User: A phenylalanine sits on a loop in the site on my target, the plasmid pRiA4b Orf3-like domain-containing protein from Lactiplantibacillus. What does a 63-residue minibinder need there?

Target: MDNAAAMELMIKLAEVHPAVYRKLVVPLSIRYDQLHVLIQLAFGWDNSHLYSFQPQGQPRQYVPTLTGMGFDDDELLTTQSYVYPDLLQADIVYTYDFGATWDHLISLNKIITFADLPGIAVPSCITYRGNNVPENASYDEVAGKILPEPEKFDKAALNKRLWLWSRAGEQMVHTENLGLAPISELNEDF

Starting binder: MELIAERSDEKSGEILFRYINTTLEEAKKEDERVLKENPDYEPYGEPKFSKYNGVQNFVIKKK

Predicted complex (target, then binder):
């Protein structure tokens, strides 16, 4: 029996043409808060807005903090929730910035076993399409949301950041702008 | 129409309101009420129905 170790995810930015997507290999045990950070890095964003994950067709939502309103039974914390079990049942919608509304469809492409790993960095970006769409969309009263000019995507630069993330552990999930400090600086205060 | 979440974020200065089972007219009325109750805030972005989860979102942001 093969032992599952990682998974390859398709992460596609919705309603953007031509298509913009990132195909990432991530640990099988990744939590939703960790995946949020990897998506921010993969799309070149600054983690400066609210976000949520929701499996399609299901009422539960994963959020970074619980609300104070009296309907929290369908809200779960991203910091306590794992992605893989949900992907076995449905694609997941990741929404970042509810004003600009950046929806992403996350689907499970394949499971990666321990036998396959020696040739695959985890986490890493395997393939991609499209340049980065800067997160600061503008709004026009007539035209609605206006997409910013694309910024160059550099897969090698992303994979260096993903490697640094993997070395930093939990420290990276809390950075406001997701800038990367040297790993030595992150670990000195633990 | 049912409010299913009100989430605020101090870092961004945003408050998100999420609704289900709403019409366009009901959403407009509610957005007006929300702005009236939060005079230090202004609308952020455009109210949007998400077809992926059937939720209508409205976001306000501190001026």
């Amino acid at each position: 029996m093969d032992n599952a170790a990682a998974m390859e995810l398709m992460i596609k930015l919705a309603e953007v043409h031509p298509a913009v997507y990132r195909k990432l290999v991530v640990p099988l045990s990744i939590r939703y808060d960790q995946l949020h950070v990897l998506i921010q890095l993969a799309f070149g964003w600054d983690n400066s807005h609210l976000y949520s994950f929701q499996p399609q067709g299901q009422p539960r939502q994963y959020v970074p903090t619980l609300t104070g309103m009296g309907f929290d039974d369908d809200e779960l914390l991203t910091t306590q929730s794992y992605v893989y079990p949900d992907l076995l049942q449905a694609d997941i919608v990741y929404t970042y910035d509810f004003g600009a509304t950046w929806d992403h469809l996350i689907s499970l492409n394949k499971i990666i076993t321990f036998a396959d790993l020696p040739g695959i960095a985890v986490p890493s970006c395997i393939t991609y399409r499209g340049n980065n769409v800067p997160e600061n969309a503008s709004y026009d009263e007539v035209a609605g949301k206006i997409l910013p000019e694309p910024e160059k995507f550099d897969k090698a630069a992303l994979n260096k950041r993903l490697w640094l993330w993997s070395r930093a552990g939990e420290q990276m999930v809390h950075t406001e702008n997701l800038g990367l400090a040297p790993i030595s600086e992150l670990n000195e205060d633990f | 129409m049912e409010l299913i979440a009100e989430r605020s974020d101090e870092k961004s200065g945003e408050i998100l309101f999420r609704y289900i089972n709403t019409t366009l007219e009901e959403a407009k009325k509610e957005d007006e009420r929300v702005l009236k109750e939060n005079p230090d805030y202004e609308p952020y972005g455009e109210p949007k129905f998400s077809k992926y989860n059937g939720v209508q979102n409205f976001v306000i942001k501190k001026k």

Advisor: That residue is the target's Phe98, and binder Leu16, Asn57 and Val59 start out against it. Every structure and outcome here comes from comparing computed models of the interface, with nothing measured.

User: The first trial changes binder aspartate 9 to tyrosine. Asp9, in the first strand, rests against target Leu50. What happens?

Advisor: Predicted affinity is lower. The variant has no reliable placement on the target, so contacts cannot explain the loss, though the ring may be too bulky. The starting binder remains the parent sequence.

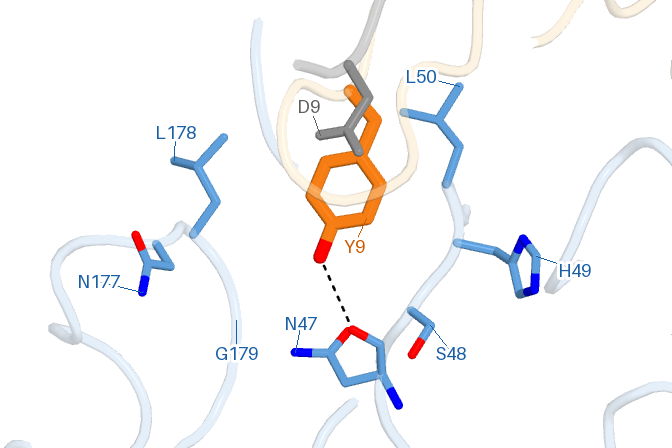
Aspartate 9 to tyrosine near target His49 and Leu50, with the old side chain gray, the new one orange and target residues blue. Here and below, any dashes link polar atoms that lie close in one sampled model; a bond that most other predictions lack is treated as absent in the text.

User: What about glutamine 56 to leucine? This fifth-strand residue has no consistent contact with the target.

Advisor: Predicted affinity is higher, and Leu56 enters the parent sequence. It makes no lasting contact either, but the binder shifts: its Glu14 now lies against target His49 and hydrogen bonds to the target's Leu50 backbone. Packing is lost between binder Lys48 and target Thr101, and between binder Asn53 and target Gln54. The benefit is probably indirect, through how the binder sits.

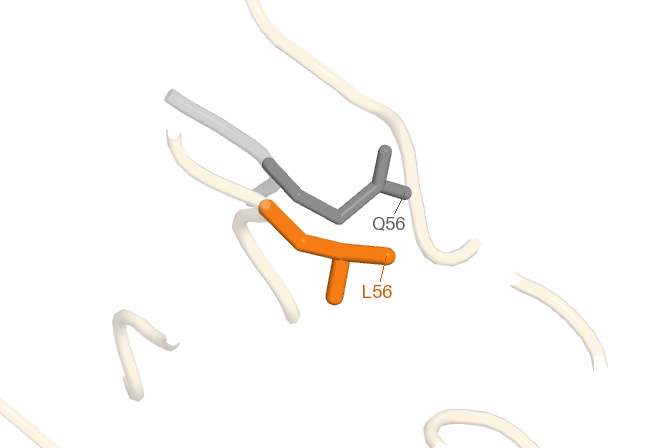
Glutamine 56 to leucine, with no target residue close enough to draw.

User: Next come two loop substitutions together, serine 12 to isoleucine and glycine 45 to alanine. Ser12 grazes target Ser48, His49 and Leu50, and Gly45 grazes target Gly99.

Advisor: The pair gives higher predicted affinity, and both are carried forward. Each new side chain settles more firmly against the same neighbors, while binder Asp9 leaves target Leu50 and binder Lys11 loses a hydrogen bond to the target's Asn47 backbone. Added nonpolar contact may help, but this trial cannot assign the credit.

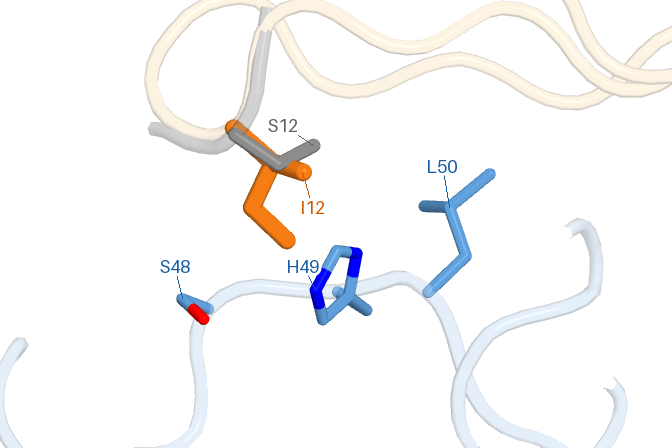
Serine 12 to isoleucine beside target Ser48, His49 and Leu50.

User: Binder Ala45 now lies against target Gly99. How does alanine 45 to leucine fare?

Advisor: It lowers predicted affinity, so the parent sequence stands. Leu45 keeps the Gly99 contact and also reaches target Ala100 and Tyr139. Those additions do not explain a loss; perhaps the bulk hinders a close approach between the loops.

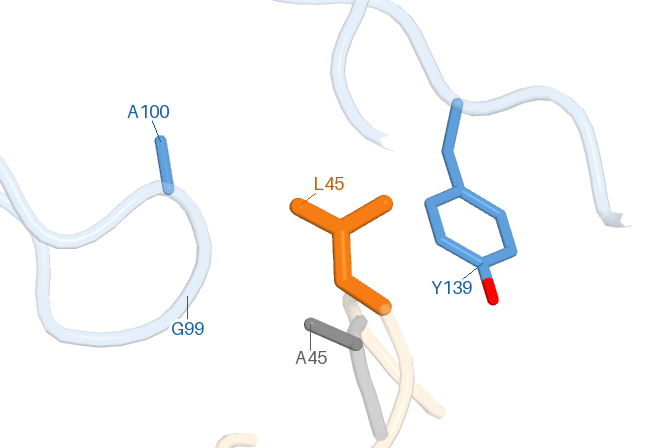
Alanine 45 to leucine with target Gly99, Ala100 and Tyr139.

User: And arginine 7 to lysine? In the first strand, Arg7 hydrogen bonds to target Gln61, leans on target Val63 and forms a salt bridge with target Glu75.

Advisor: Predicted affinity is far lower, and Arg7 stays. Lysine retains only the salt bridge. Charge alone seems insufficient: arginine's longer reach and flat guanidinium group probably let it serve several partners at once.

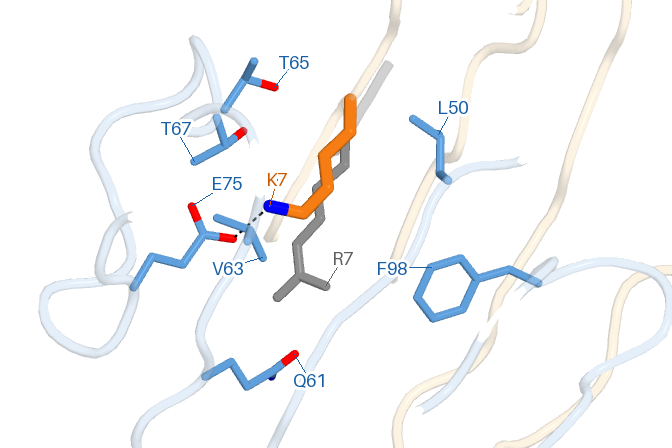
Arginine 7 to lysine among target Gln61, Val63 and Glu75.

User: What if arginine 7 to valine comes with isoleucine 12 to threonine? Arg7 has those same partners, and Ile12 covers target Ser48, His49 and Leu50.

Advisor: Together they give much lower predicted affinity, and neither is kept. No dependable binding arrangement emerges. Valine cannot make arginine's polar bonds and threonine offers less nonpolar surface than isoleucine, so either could contribute.

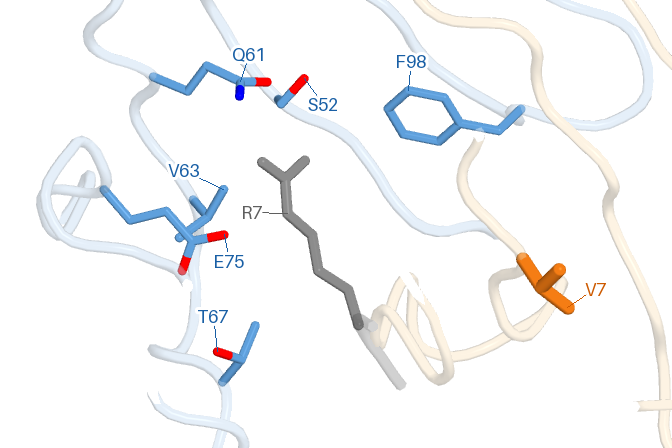
Arginine 7 to valine, overlaid on the parent sequence's pose, near target Gln61, Val63 and Glu75.

User: Binder Val59, in the fifth strand, only brushes target Phe98 and Gly99 at this stage. What does valine 59 to alanine do?

Advisor: Predicted affinity drops sharply, so valine remains. The variant cannot be placed with confidence. Such light contact hardly explains the loss, but valine favors strands and may support the sheet facing Phe98.

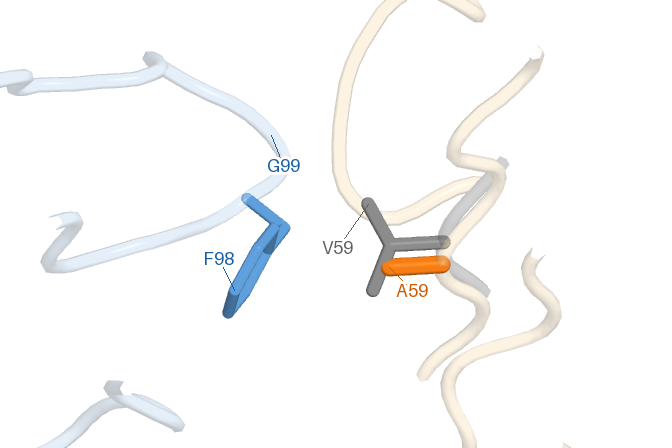
Valine 59 to alanine, overlaid on the parent sequence's pose, beside target Phe98 and Gly99.

User: How about alanine 45 to glycine, removing the methyl group that rests on target Gly99?

Advisor: This reversal has higher predicted affinity and becomes the parent sequence. Gly45 only skims Gly99. Glycine beats alanine, which beats leucine, suggesting that this loop needs room or flexibility. It also points to Ile12 as the source of the earlier paired gain.

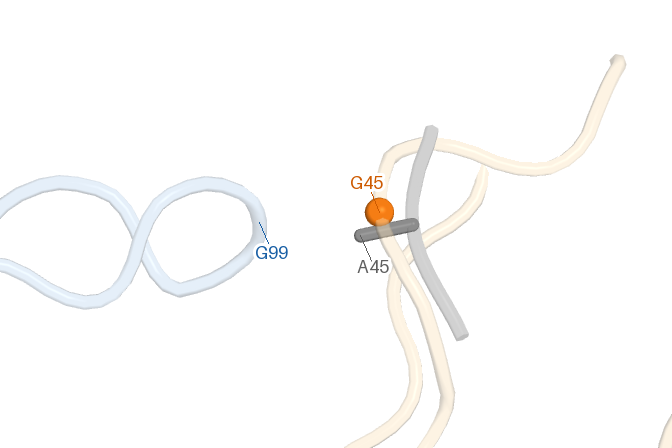
Alanine 45 to glycine next to target Gly99.

User: Another trial combines isoleucine 4 to valine with tyrosine 44 to leucine. The first-strand Ile4 backbone hydrogen bonds to the backbone of target Phe71 and Asp72. Loop residue Tyr44 lies across target His49, Asp97 and Gly99, hydrogen bonding to Asp97.

Advisor: The result is lower predicted affinity, and both are dropped. Val4 just grazes Phe71 and Leu44 keeps only Gly99, although binder Lys48 gains a hydrogen bond to the Gly99 backbone. The lost contacts at either position could be responsible.

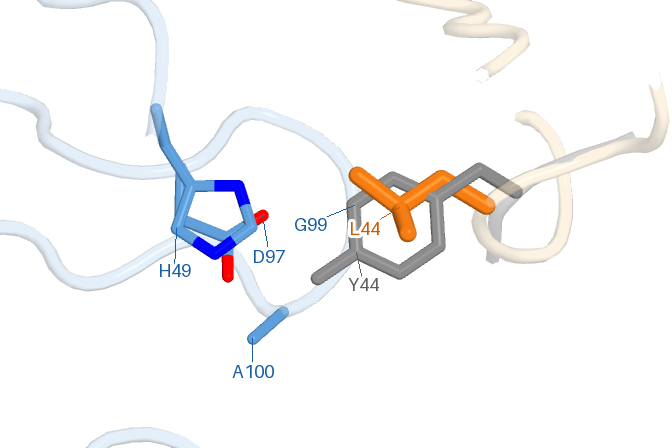
Tyrosine 44 to leucine with target His49, Asp97 and Gly99.

User: Binder Asn57, in the fifth strand, sits against target Phe98. What follows from asparagine 57 to phenylalanine?

Advisor: Predicted affinity comes out lower, leaving Asn57 in place. Phe57 still meets Phe98, and binder Lys48 gains hydrogen bonds to target Thr101 and the target's Gly99 backbone. These contacts do not account for the decline.

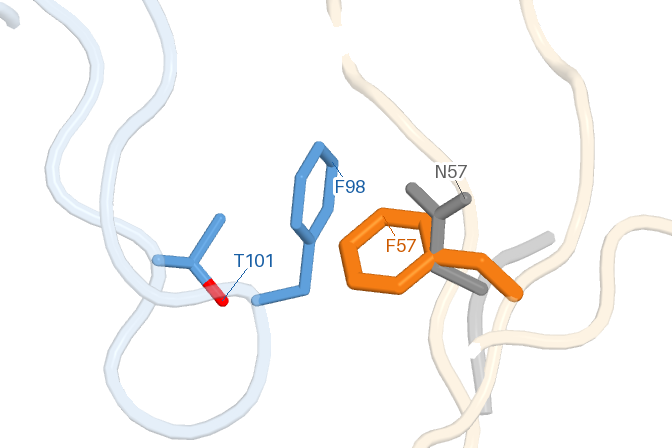
Asparagine 57 to phenylalanine near target Phe98 and Thr101.

User: And serine 8 to glutamate? Ser8, in the first strand, lightly touches target Leu50, Thr65 and Thr67.

Advisor: That substitution makes predicted affinity far lower and is not kept. Glu8 forms a hydrogen bond involving backbone with Thr67. Possibly this does not repay the cost of bringing a charge against uncharged neighbors.

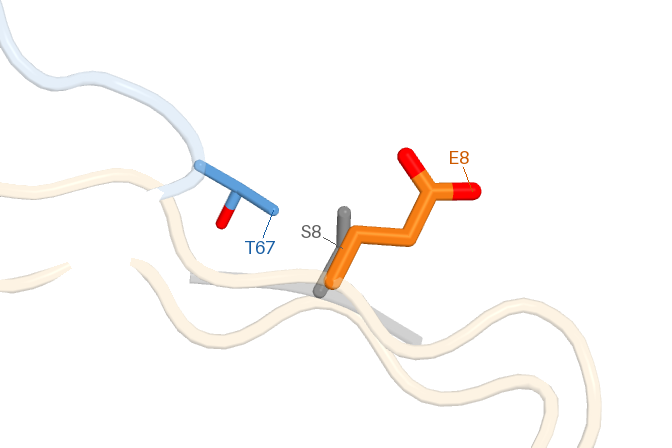
Serine 8 to glutamate beside target Thr67.

User: What about tyrosine 44 to phenylalanine with lysine 51 to arginine? Tyr44 has its ring contacts and its bond to target Asp97, while loop residue Lys51 rests against target Glu15 in a salt bridge.

Advisor: Predicted affinity is much lower, so the parent sequence is unchanged. Phe44 preserves the ring contacts but loses the hydrogen bond. Arg51 keeps Glu15, adding a salt bridge to target Asp103 and a hydrogen bond to the target's Thr101 backbone. The missing hydroxyl is a plausible cause, but neither substitution is tested alone.

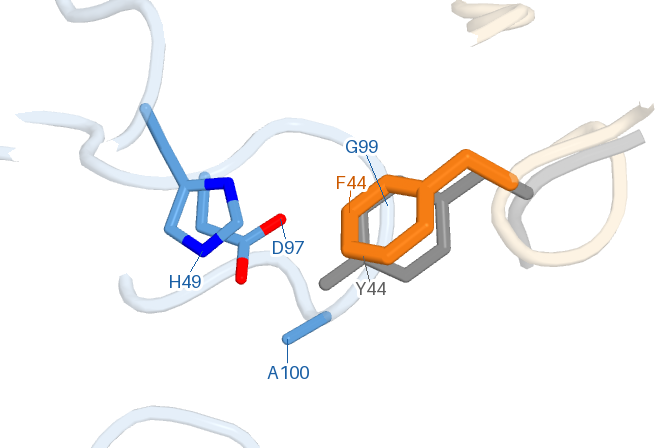
Tyrosine 44 to phenylalanine against target His49, Asp97 and Gly99.

User: Back at binder Ser8, with its faint contacts to target Leu50, Thr65 and Thr67, how does serine 8 to aspartate compare?

Advisor: Against the parent sequence, predicted affinity is lower, and serine stays. Asp8 merely brushes target Thr65, Thr67 and Gly68. Both acids lose, the longer one more heavily, which suggests a preference for something small and neutral.

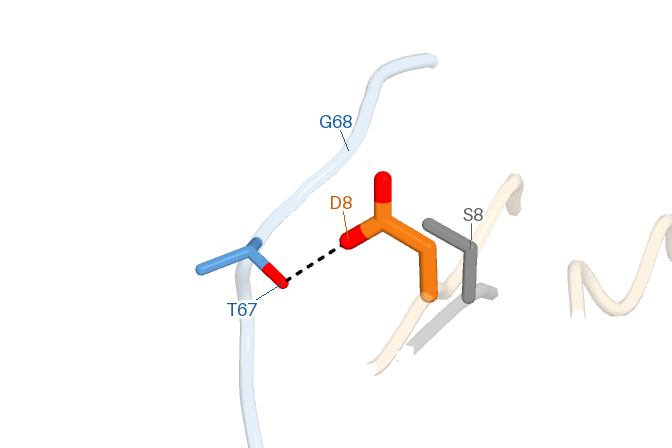
Serine 8 to aspartate near target Thr67 and Gly68.

User: Binder Lys11, in a loop, scarcely reaches target Leu180. What happens with lysine 11 to isoleucine?

Advisor: Predicted affinity is essentially unchanged, and the parent sequence keeps lysine. Ile11 grazes target Glu176, and binder Leu3 loses its packing against target Phe71. Position 11 appears peripheral.

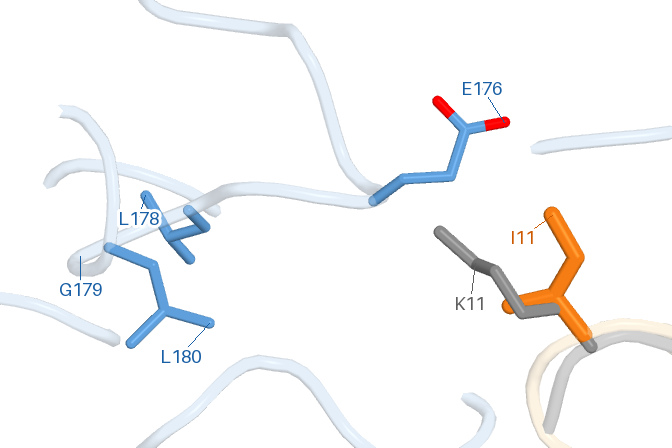
Lysine 11 to isoleucine near target Glu176 and Leu180.

User: Consider isoleucine 4 to aspartate with glutamate 14 to tyrosine. Ile4 pairs its backbone with target Phe71 and Asp72. Glu14, in the second strand, lies against target His49 and Leu50 and hydrogen bonds to His49 and the Leu50 backbone, but is near the like-charged target Asp97.

Advisor: Far lower predicted affinity follows, and neither is adopted. The complex is too uncertain to read contacts from. Aspartate may weaken the strand pairing, tyrosine may disrupt Glu14's hydrogen bonds, or both.

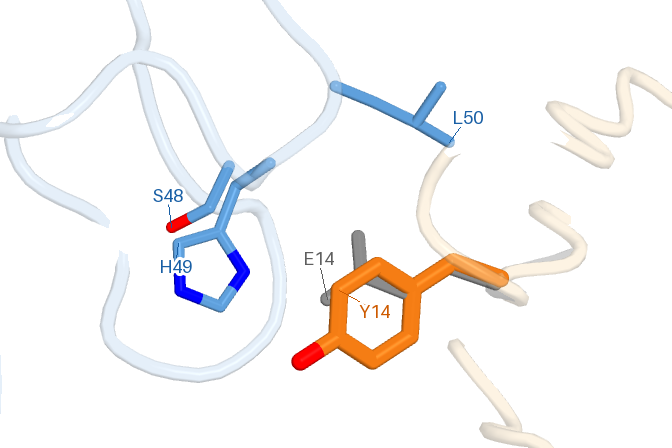
Glutamate 14 to tyrosine, overlaid on the parent sequence's pose, beside target Ser48, His49 and Leu50.

User: And glutamate 14 to alanine alone? That removes both the group bonding to target His49 and Leu50 and the charge near target Asp97.

Advisor: Predicted affinity falls steeply, so Glu14 is retained. The variant finds no trustworthy placement. Glutamate's hydrogen bonds and packing probably outweigh any repulsion from Asp97.

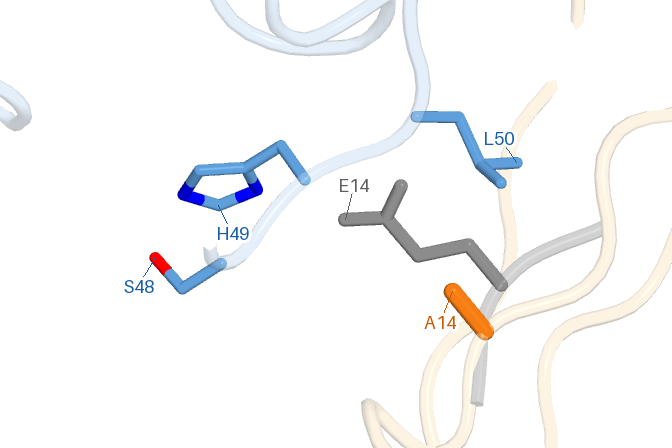
Glutamate 14 to alanine with target Ser48, His49 and Leu50.

User: Which design is best overall, and what does this target want?

Advisor: The best carries serine 12 to isoleucine and glutamine 56 to leucine. Its predicted affinity is far higher than the starting binder's, and its interface is modelled with confidence.

Final binder: MELIAERSDEKIGEILFRYINTTLEEAKKEDERVLKENPDYEPYGEPKFSKYNGVLNFVIKKK

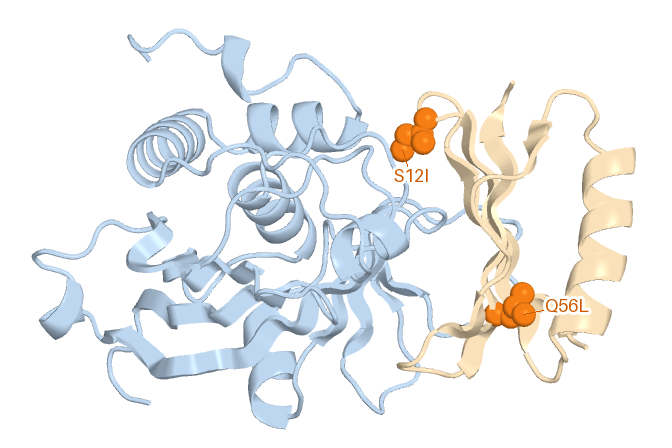
The whole final complex, with the target pale blue, the binder pale orange and the changed side chains, Ile12 and Leu56, as orange spheres.

The predictions favor arginine at binder position 7 to engage target Gln61, Val63 and Glu75. Around target His49, they favor a hydrogen-bonding glutamate at 14 and a nonpolar isoleucine at 12. Facing target Phe98, alongside binder Leu16, they prefer valine at 59 and asparagine at 57, with leucine at 56 apparently helping indirectly.

Tyrosine at 44, bonded to target Asp97, and a strand-forming isoleucine at 4 also look worth keeping, though that evidence comes only from paired substitutions. The predictions disfavor acids at binder position 8, the aromatic rings tried at 9 and 57, and side chains larger than glycine at 45. Extra contacts alone are a poor guide here, since several variants gain them while losing predicted affinity.